The target is 5-carboxymethyl-2-hydroxymuconate Delta-isomerase from Aliamphritea, or possibly one domain of it. The site is a mostly helical surface with a loop at its edge, and the design facing it is a 94-residue minibinder.

Target sequence: MPHCILECSQDILQRCNQQELMQHCFDAALSSELFTADDIKVRVITLDAQRVGEIDHSQLHIQLKILDGRSVEQRKDLSLRVMTGVHLYLKDSGLTKVSLSVEVTDIERASYSKIIF

Starting binder: SNNMTVDEEIEALEELIEFFKSFLENMIKKGKNPKKQITVKQDLKMFQVQRDMLEETKKTEDKKVQKEARDLIKQLQKAAKKLVKEAKEEAKKQ

In silico complex, binder last:
Amino acid sequence: MPHCILECSQDILQRCNQQELMQHCFDAALSSELFTADDIKVRVITLDAQRVGEIDHSQLHIQLKILDGRSVEQRKDLSLRVMTGVHLYLKDSGLTKVSLSVEVTDIERASYSKIIF
Amino acid sequence: SNNMTVDEEIEALEELIEFFKSFLENMIKKGKNPKKQITVKQDLKMFQVQRDMLEETKKTEDKKVQKEARDLIKQLQKAAKKLVKEAKEEAKKQ
């Protein structure tokens, strides 16, 4: 059920492999031990335009949407795991001057529906 | 001050990185639990990021960059304390 949404500057995607970026996000989320692998969904949204304050930086913002009921500590651990896993991948790919952020938000269980077929 | 220089913190962190690399290598050689291997690999990345951030604090005079690095390092250290304790206990069972 976790939805991992990567909102990414186009120049980042031109300088690293998109499938590898998604894989590193997936592995990091899985390492939190909050989810089964089959429930984790990852997608990339390329930004048409962007600005990072007053500096010349690219950006990658990751929204982790998860079912409610986890503790603040579990959500913080998840966000740090995803941030560090993706951070190291981007550095290893030679990228610099990137604003990387991760946000965990709850999905209301009572109004969430899913089916796989 | 809290008893350690940045260089001493980097050195301690490099020892933890080497410990976790060996721990991971041993798990891989024994063919143990692939899900735990993924978790330990991510733990190693957290320590590597901490070390890299500490090195950045040495290279810059920009106080905003220094503060952001210290804040992140503090959060990573807090998240990692349980993981270090568990890994050391597991290593003792050899």

The binder's second helix lies along target residues H24, A28, L30, S31, E33, R81, T84, L88 and K91, while its third meets target K76, L80, M83 and T84. All structures and shifts in binding here are computed, not measured. Each round alters the binder and compares it with the reference, the best design so far.

Round 1 makes S22K+Q42I+Q48M. Binder Q42, in the second helix, rests against target A28 and S31, Q48 grazes target L88, and S22, in the first helix, has no lasting contact. The modelled interaction gets much stronger, and all three changes are kept. I42 holds the old contacts and adds target R81, while K22 and M48 make no steady contact. A nonpolar side chain beside the arginine's carbon stem is the likeliest benefit, though this round cannot separate the changes.

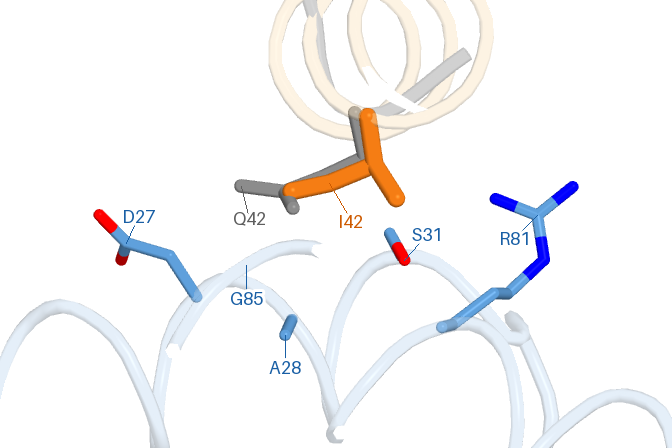
Q42I among target A28, S31 and R81, with the old side chain gray, the new one orange and target residues blue. In every panel, a dashed line is a polar contact in that particular model; some don't hold up in repeat predictions, and the text doesn't count them.

Round 2 tries M46W+L76M+A79R. Binder M46 lies against target R81 and T84. On the third helix, L76 touches target L80, and A79 brushes target D77 and L80. Computed binding drops sharply, leaving no trustworthy bound structure. Tryptophan may be too bulky, but any of the three could be responsible.

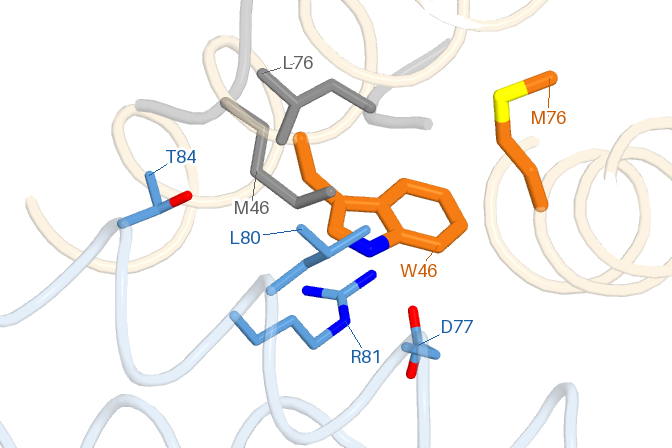
M46W and L76M with target D77, L80, R81 and T84.

Next is K35I+T39W+L72Y. In the second helix, K35 hydrogen-bonds to the backbone of target F35, and T39 to target E33 and the S31 backbone. L72, in the third, leans on target M83. The modelled interaction weakens greatly, and the binder cannot be placed reliably. Losing polar partners for the loop might matter, as might the added bulk.

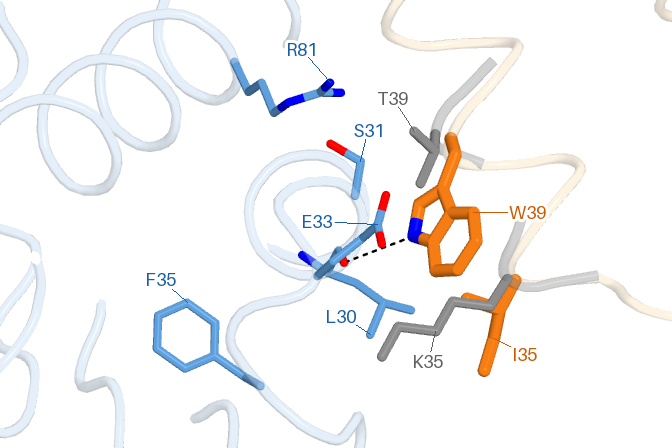
T39W and K35I near target L30, S31, E33 and F35.

Round 4 makes L76Y alone, replacing the leucine that touches target L80. Computed binding goes up, and the change joins the reference. Tyrosine keeps that contact, reaches target M83 and hydrogen-bonds to target T84. Its ring and hydroxyl seem well matched to a greasy patch with a polar neighbor.

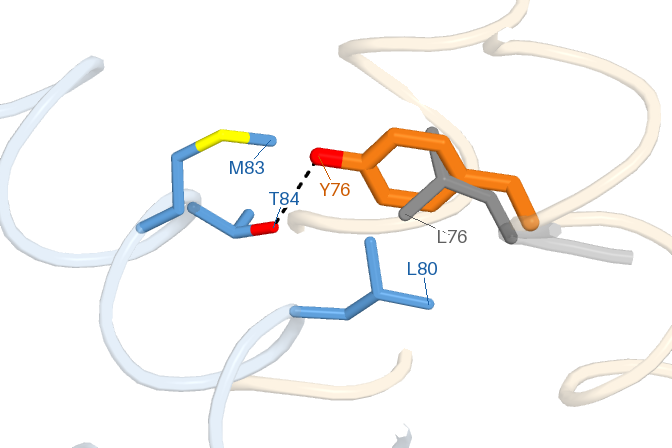
L76Y beside target L80, M83 and T84.

Round 5 tests M46F at the methionine lying on target R81 and T84. The modelled interaction becomes much weaker. Phenylalanine keeps these contacts and adds target L80, but binder T39 loses its hydrogen bonds to target S31 and E33. A rigid ring may nudge the helix out of position, costing more than the extra packing repays.

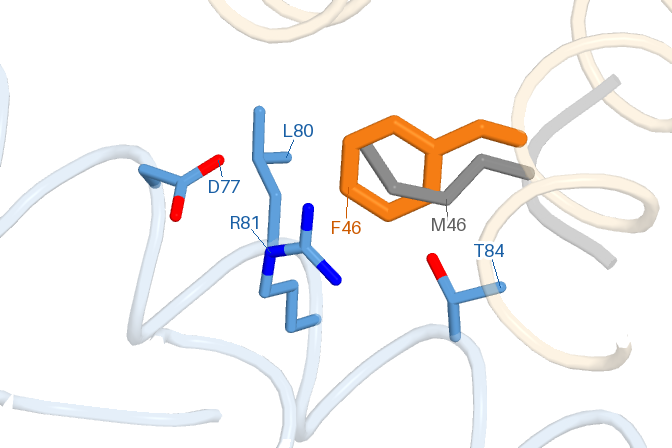
M46F among target D77, L80, R81 and T84.

In round 6, M46R+L72V+L83Y replaces the same methionine, the leucine on target M83, and a third-helix leucine that just skims target R81. Computed binding falls steeply, with no dependable arrangement of the two proteins. A positive charge near target R81 is one suspect, but it is not tested alone here.

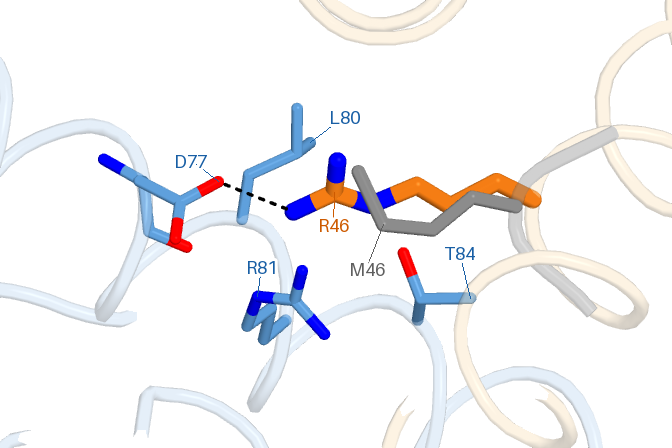
M46R with target D77, L80, R81 and T84.

Y76N follows, exchanging the tyrosine that covers target L80 and M83 and bonds to T84. The modelled interaction is far weaker, and no convincing complex emerges. Asparagine can hydrogen-bond, but it is probably too short and polar to cover a patch that suits leucine and, better still, tyrosine.

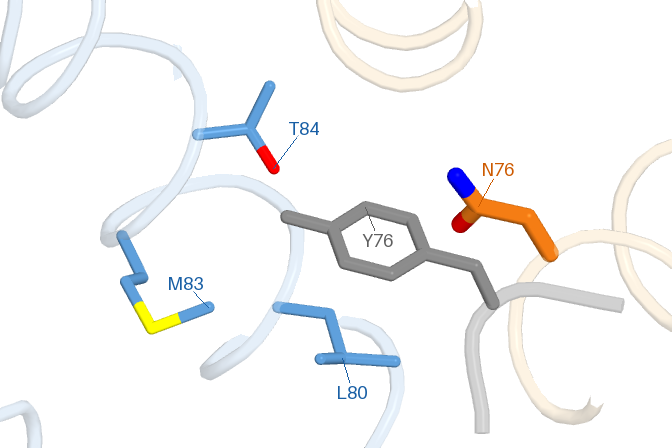
Y76N laid onto the earlier design's pose, beside target L80, M83 and T84.

Round 8 combines K35R+K45Y+M46L along the second helix. Binder K35 touches target L30 and the F35 backbone, K45 lies on target L88, and M46 on target R81 and T84. Computed binding goes down a long way. The binder's placement becomes uncertain, so contacts cannot tell us which change hurts.

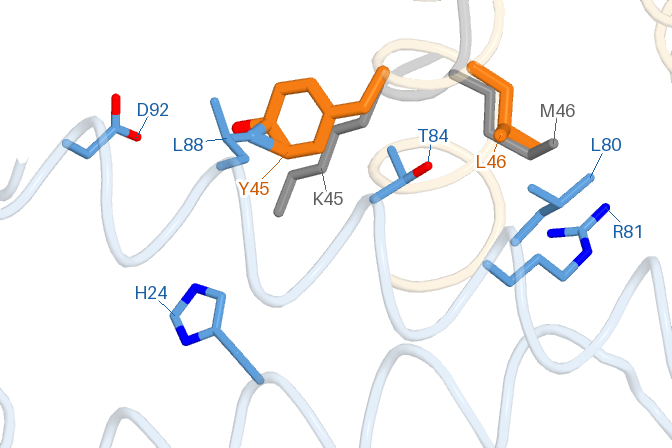
M46L and K45Y near target H24, R81, T84 and L88.

Round 9 makes I42V, trimming the side chain that meets target A28, S31 and R81. The modelled interaction is essentially unchanged, and isoleucine stays. Valine loses A28 but keeps S31 and R81, suggesting that a branched, nonpolar group against those two is enough.

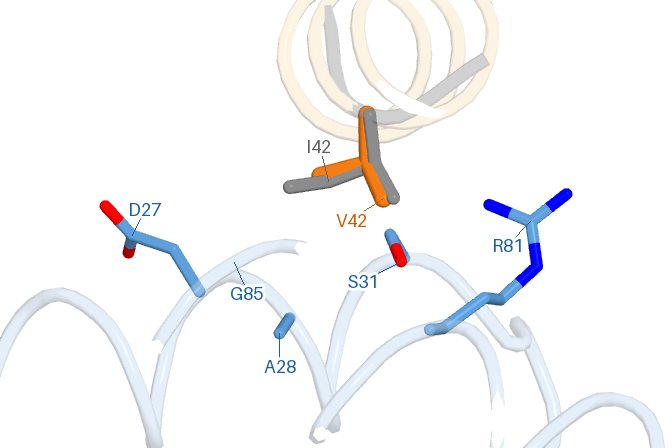
I42V among target A28, S31 and R81.

Round 10 brings L72I+Y76R+K82R, all in the third helix. Binder L72 touches target M83, Y76 spans target L80, M83 and T84, and K82 has no regular partner. Computed binding plunges, and the model finds no reliable way to dock the binder. Trading the tyrosine ring for a charge is a plausible cause, though not an isolated one.

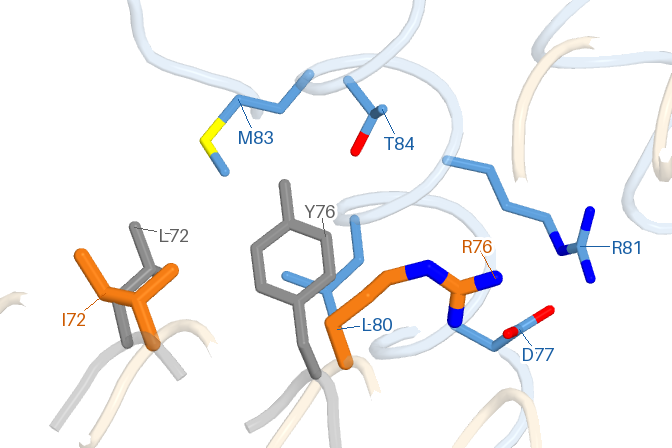
Y76R and L72I laid onto the earlier design's pose, near target L80, M83 and T84.

Then comes I42N+L72F+Q75H. Binder I42 sits on target A28, S31 and R81, L72 on target M83, and third-helix Q75 both touches and hydrogen-bonds to target K76. The modelled interaction gets much weaker. N42 forms hydrogen bonds to target S31 and R81, F72 shifts to target L80, and H75 keeps its contact but not the bond. Binder Y76 also leaves target M83. The new polar bonds apparently cannot offset what is lost.

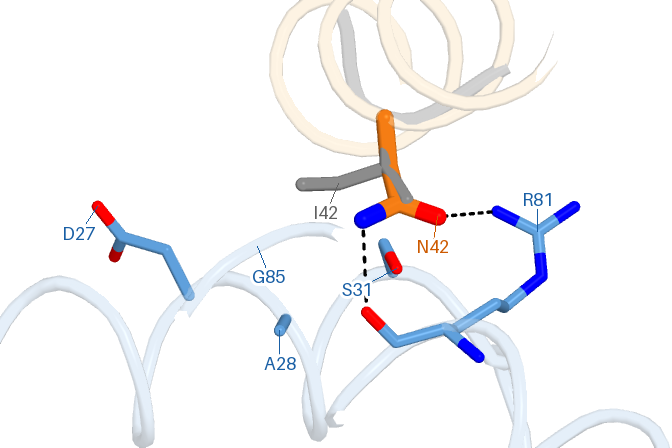
I42N with target A28, S31 and R81.

Round 12 is T39I+K82D+L83Q. Binder T39 bonds to target S31 and E33, K82 makes no steady contact, and L83 grazes target R81. Computed binding holds about level, so the reference stands. I39 packs against S31 and E33 instead of bonding to them, while D82 and Q83 contribute little contact. Binder K36 loses its salt bridge to target E33. Packing may compensate, although the changes could also mask one another.

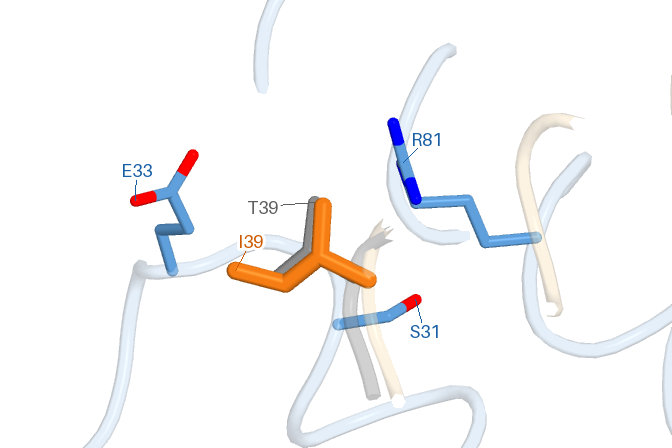
T39I near target S31, E33 and R81.

Round 13 makes D43E, lengthening the second-helix acid that forms a salt bridge with target R81. Computed binding goes down. Glutamate retains the bridge and adds packing, but binder K35, K36 and I38 lose contacts with target F35, E33 and S31, respectively. The extra carbon may spoil the spacing for that end of the helix.

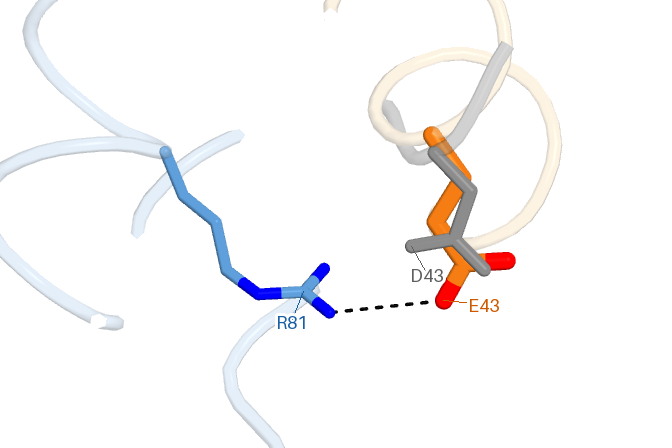
D43E beside target R81.

In round 14, D43S+L72E+Q75H alters the binder's partners for target R81, M83 and K76, in that order. A large weakening of the modelled interaction follows. S43 offers a hydrogen bond in place of the salt bridge, E72 hardly reaches target L80 and M83, and H75 lacks glutamine's bond to K76. Each loss could contribute.

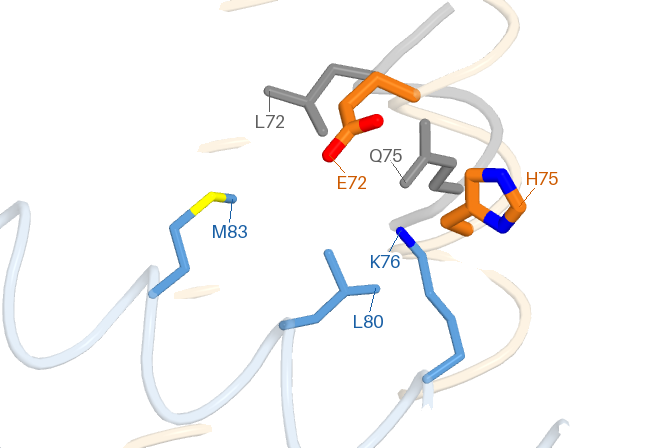
Q75H and L72E with target K76, L80 and M83.

Round 15 tests I42Q, restoring the original residue where isoleucine meets target A28, S31 and R81. Computed binding declines. Glutamine misses R81, and binder M46 comes away from target T84. This supports a real role for isoleucine in round 1, probably through nonpolar packing on the arginine.

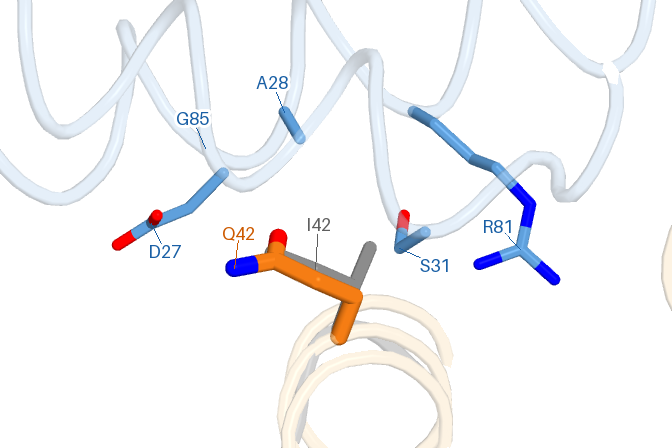
I42Q among target A28, S31 and R81.

Round 16 makes K35Q, where the lysine touches target L30 and bonds to the target F35 backbone. The modelled interaction gets stronger, and this becomes the reference. Glutamine bonds to the L30 backbone instead and lies against target E33, while binder I38 trades target D27 for L30. The shorter, neutral side chain may seat the helix more snugly beside the loop.

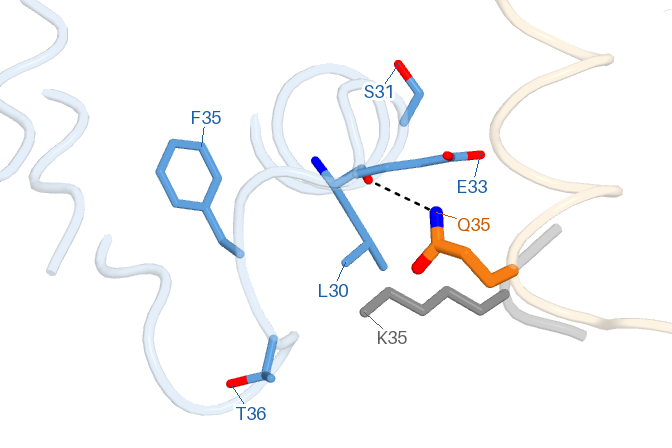
K35Q near target L30, S31, E33 and F35.

Round 17 tries M46R by itself, again replacing the methionine on target R81 and T84. Computed binding is lower. Arginine forms a salt bridge with target D77, but it also puts a positive charge close to target R81, and binder L72 and Y76 both lose target M83. Repulsion and lost packing likely outweigh the bridge.

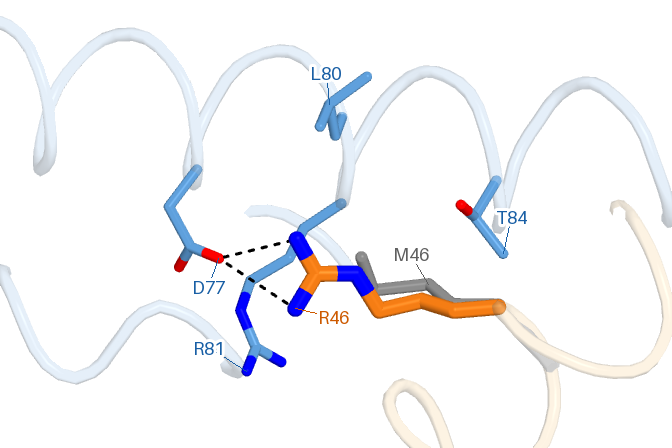
M46R among target D77, L80, R81 and T84.

Round 18 makes L83W at the leucine that only skims target R81. Computed binding rises, and the change is carried forward. Tryptophan hydrogen-bonds to target D77, and binder A79 now packs against that aspartate too. The long indole, with its NH donor, appears to reach a partner that leucine cannot use.

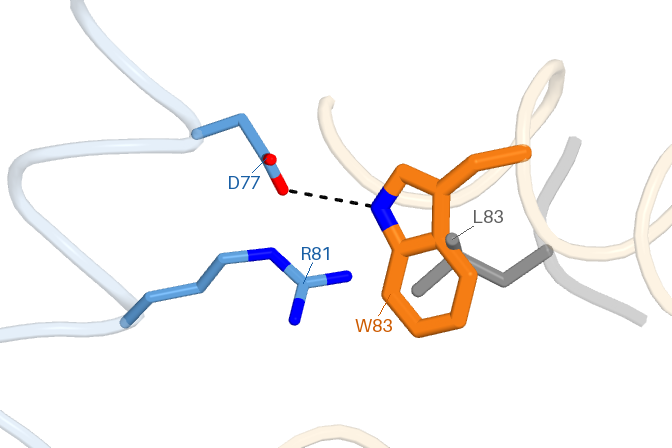
L83W with target D77 and R81.

Round 19 combines D43L+L72F+A79H, changing the salt bridge to target R81, the leucine on target M83 and the alanine against target D77. The modelled interaction weakens drastically, and no credible bound position remains. Removing the acid or crowding the third helix could each explain it.

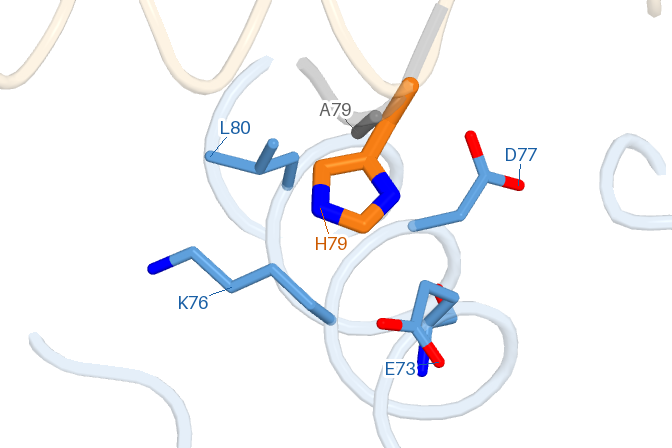
A79H near target E73, K76, D77 and L80.

The best design overall is the one from round 18. It carries S22K+K35Q+Q42I+Q48M+L76Y+L83W and is predicted to bind much more strongly than the starting design, with a confidently modelled interface.

Final binder: SNNMTVDEEIEALEELIEFFKKFLENMIKKGKNPQKQITVKIDLKMFMVQRDMLEETKKTEDKKVQKEARDLIKQYQKAAKKWVKEAKEEAKKQ

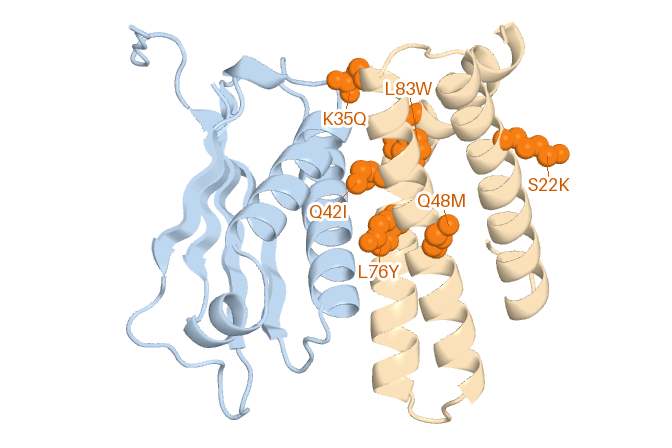
The whole final complex, with the target pale blue, the binder pale orange and side chains that differ from the start as orange spheres.

For this target, the predictions favor a binder that surrounds R81 with both packing and opposite charge: isoleucine or valine at binder position 42, a short aspartate at 43 and a flexible methionine at 46. They favor tyrosine at binder 76, covering target L80 and bonding to T84, and tryptophan at 83, bonding to target D77. Near the loop, glutamine at binder 35 does better than lysine, while 39 appears to tolerate isoleucine as well as threonine. Binder L72 on target M83, Q75 on target K76 and A79 on target D77 are sensible to keep, though each is only ever changed alongside other residues.

The predictions argue against a polar amide at binder 42, a longer acid at 43, a ring or positive charge at 46 and a small polar residue at 76. An added contact or salt bridge can still leave computed binding lower when packing or hydrogen bonds elsewhere are lost.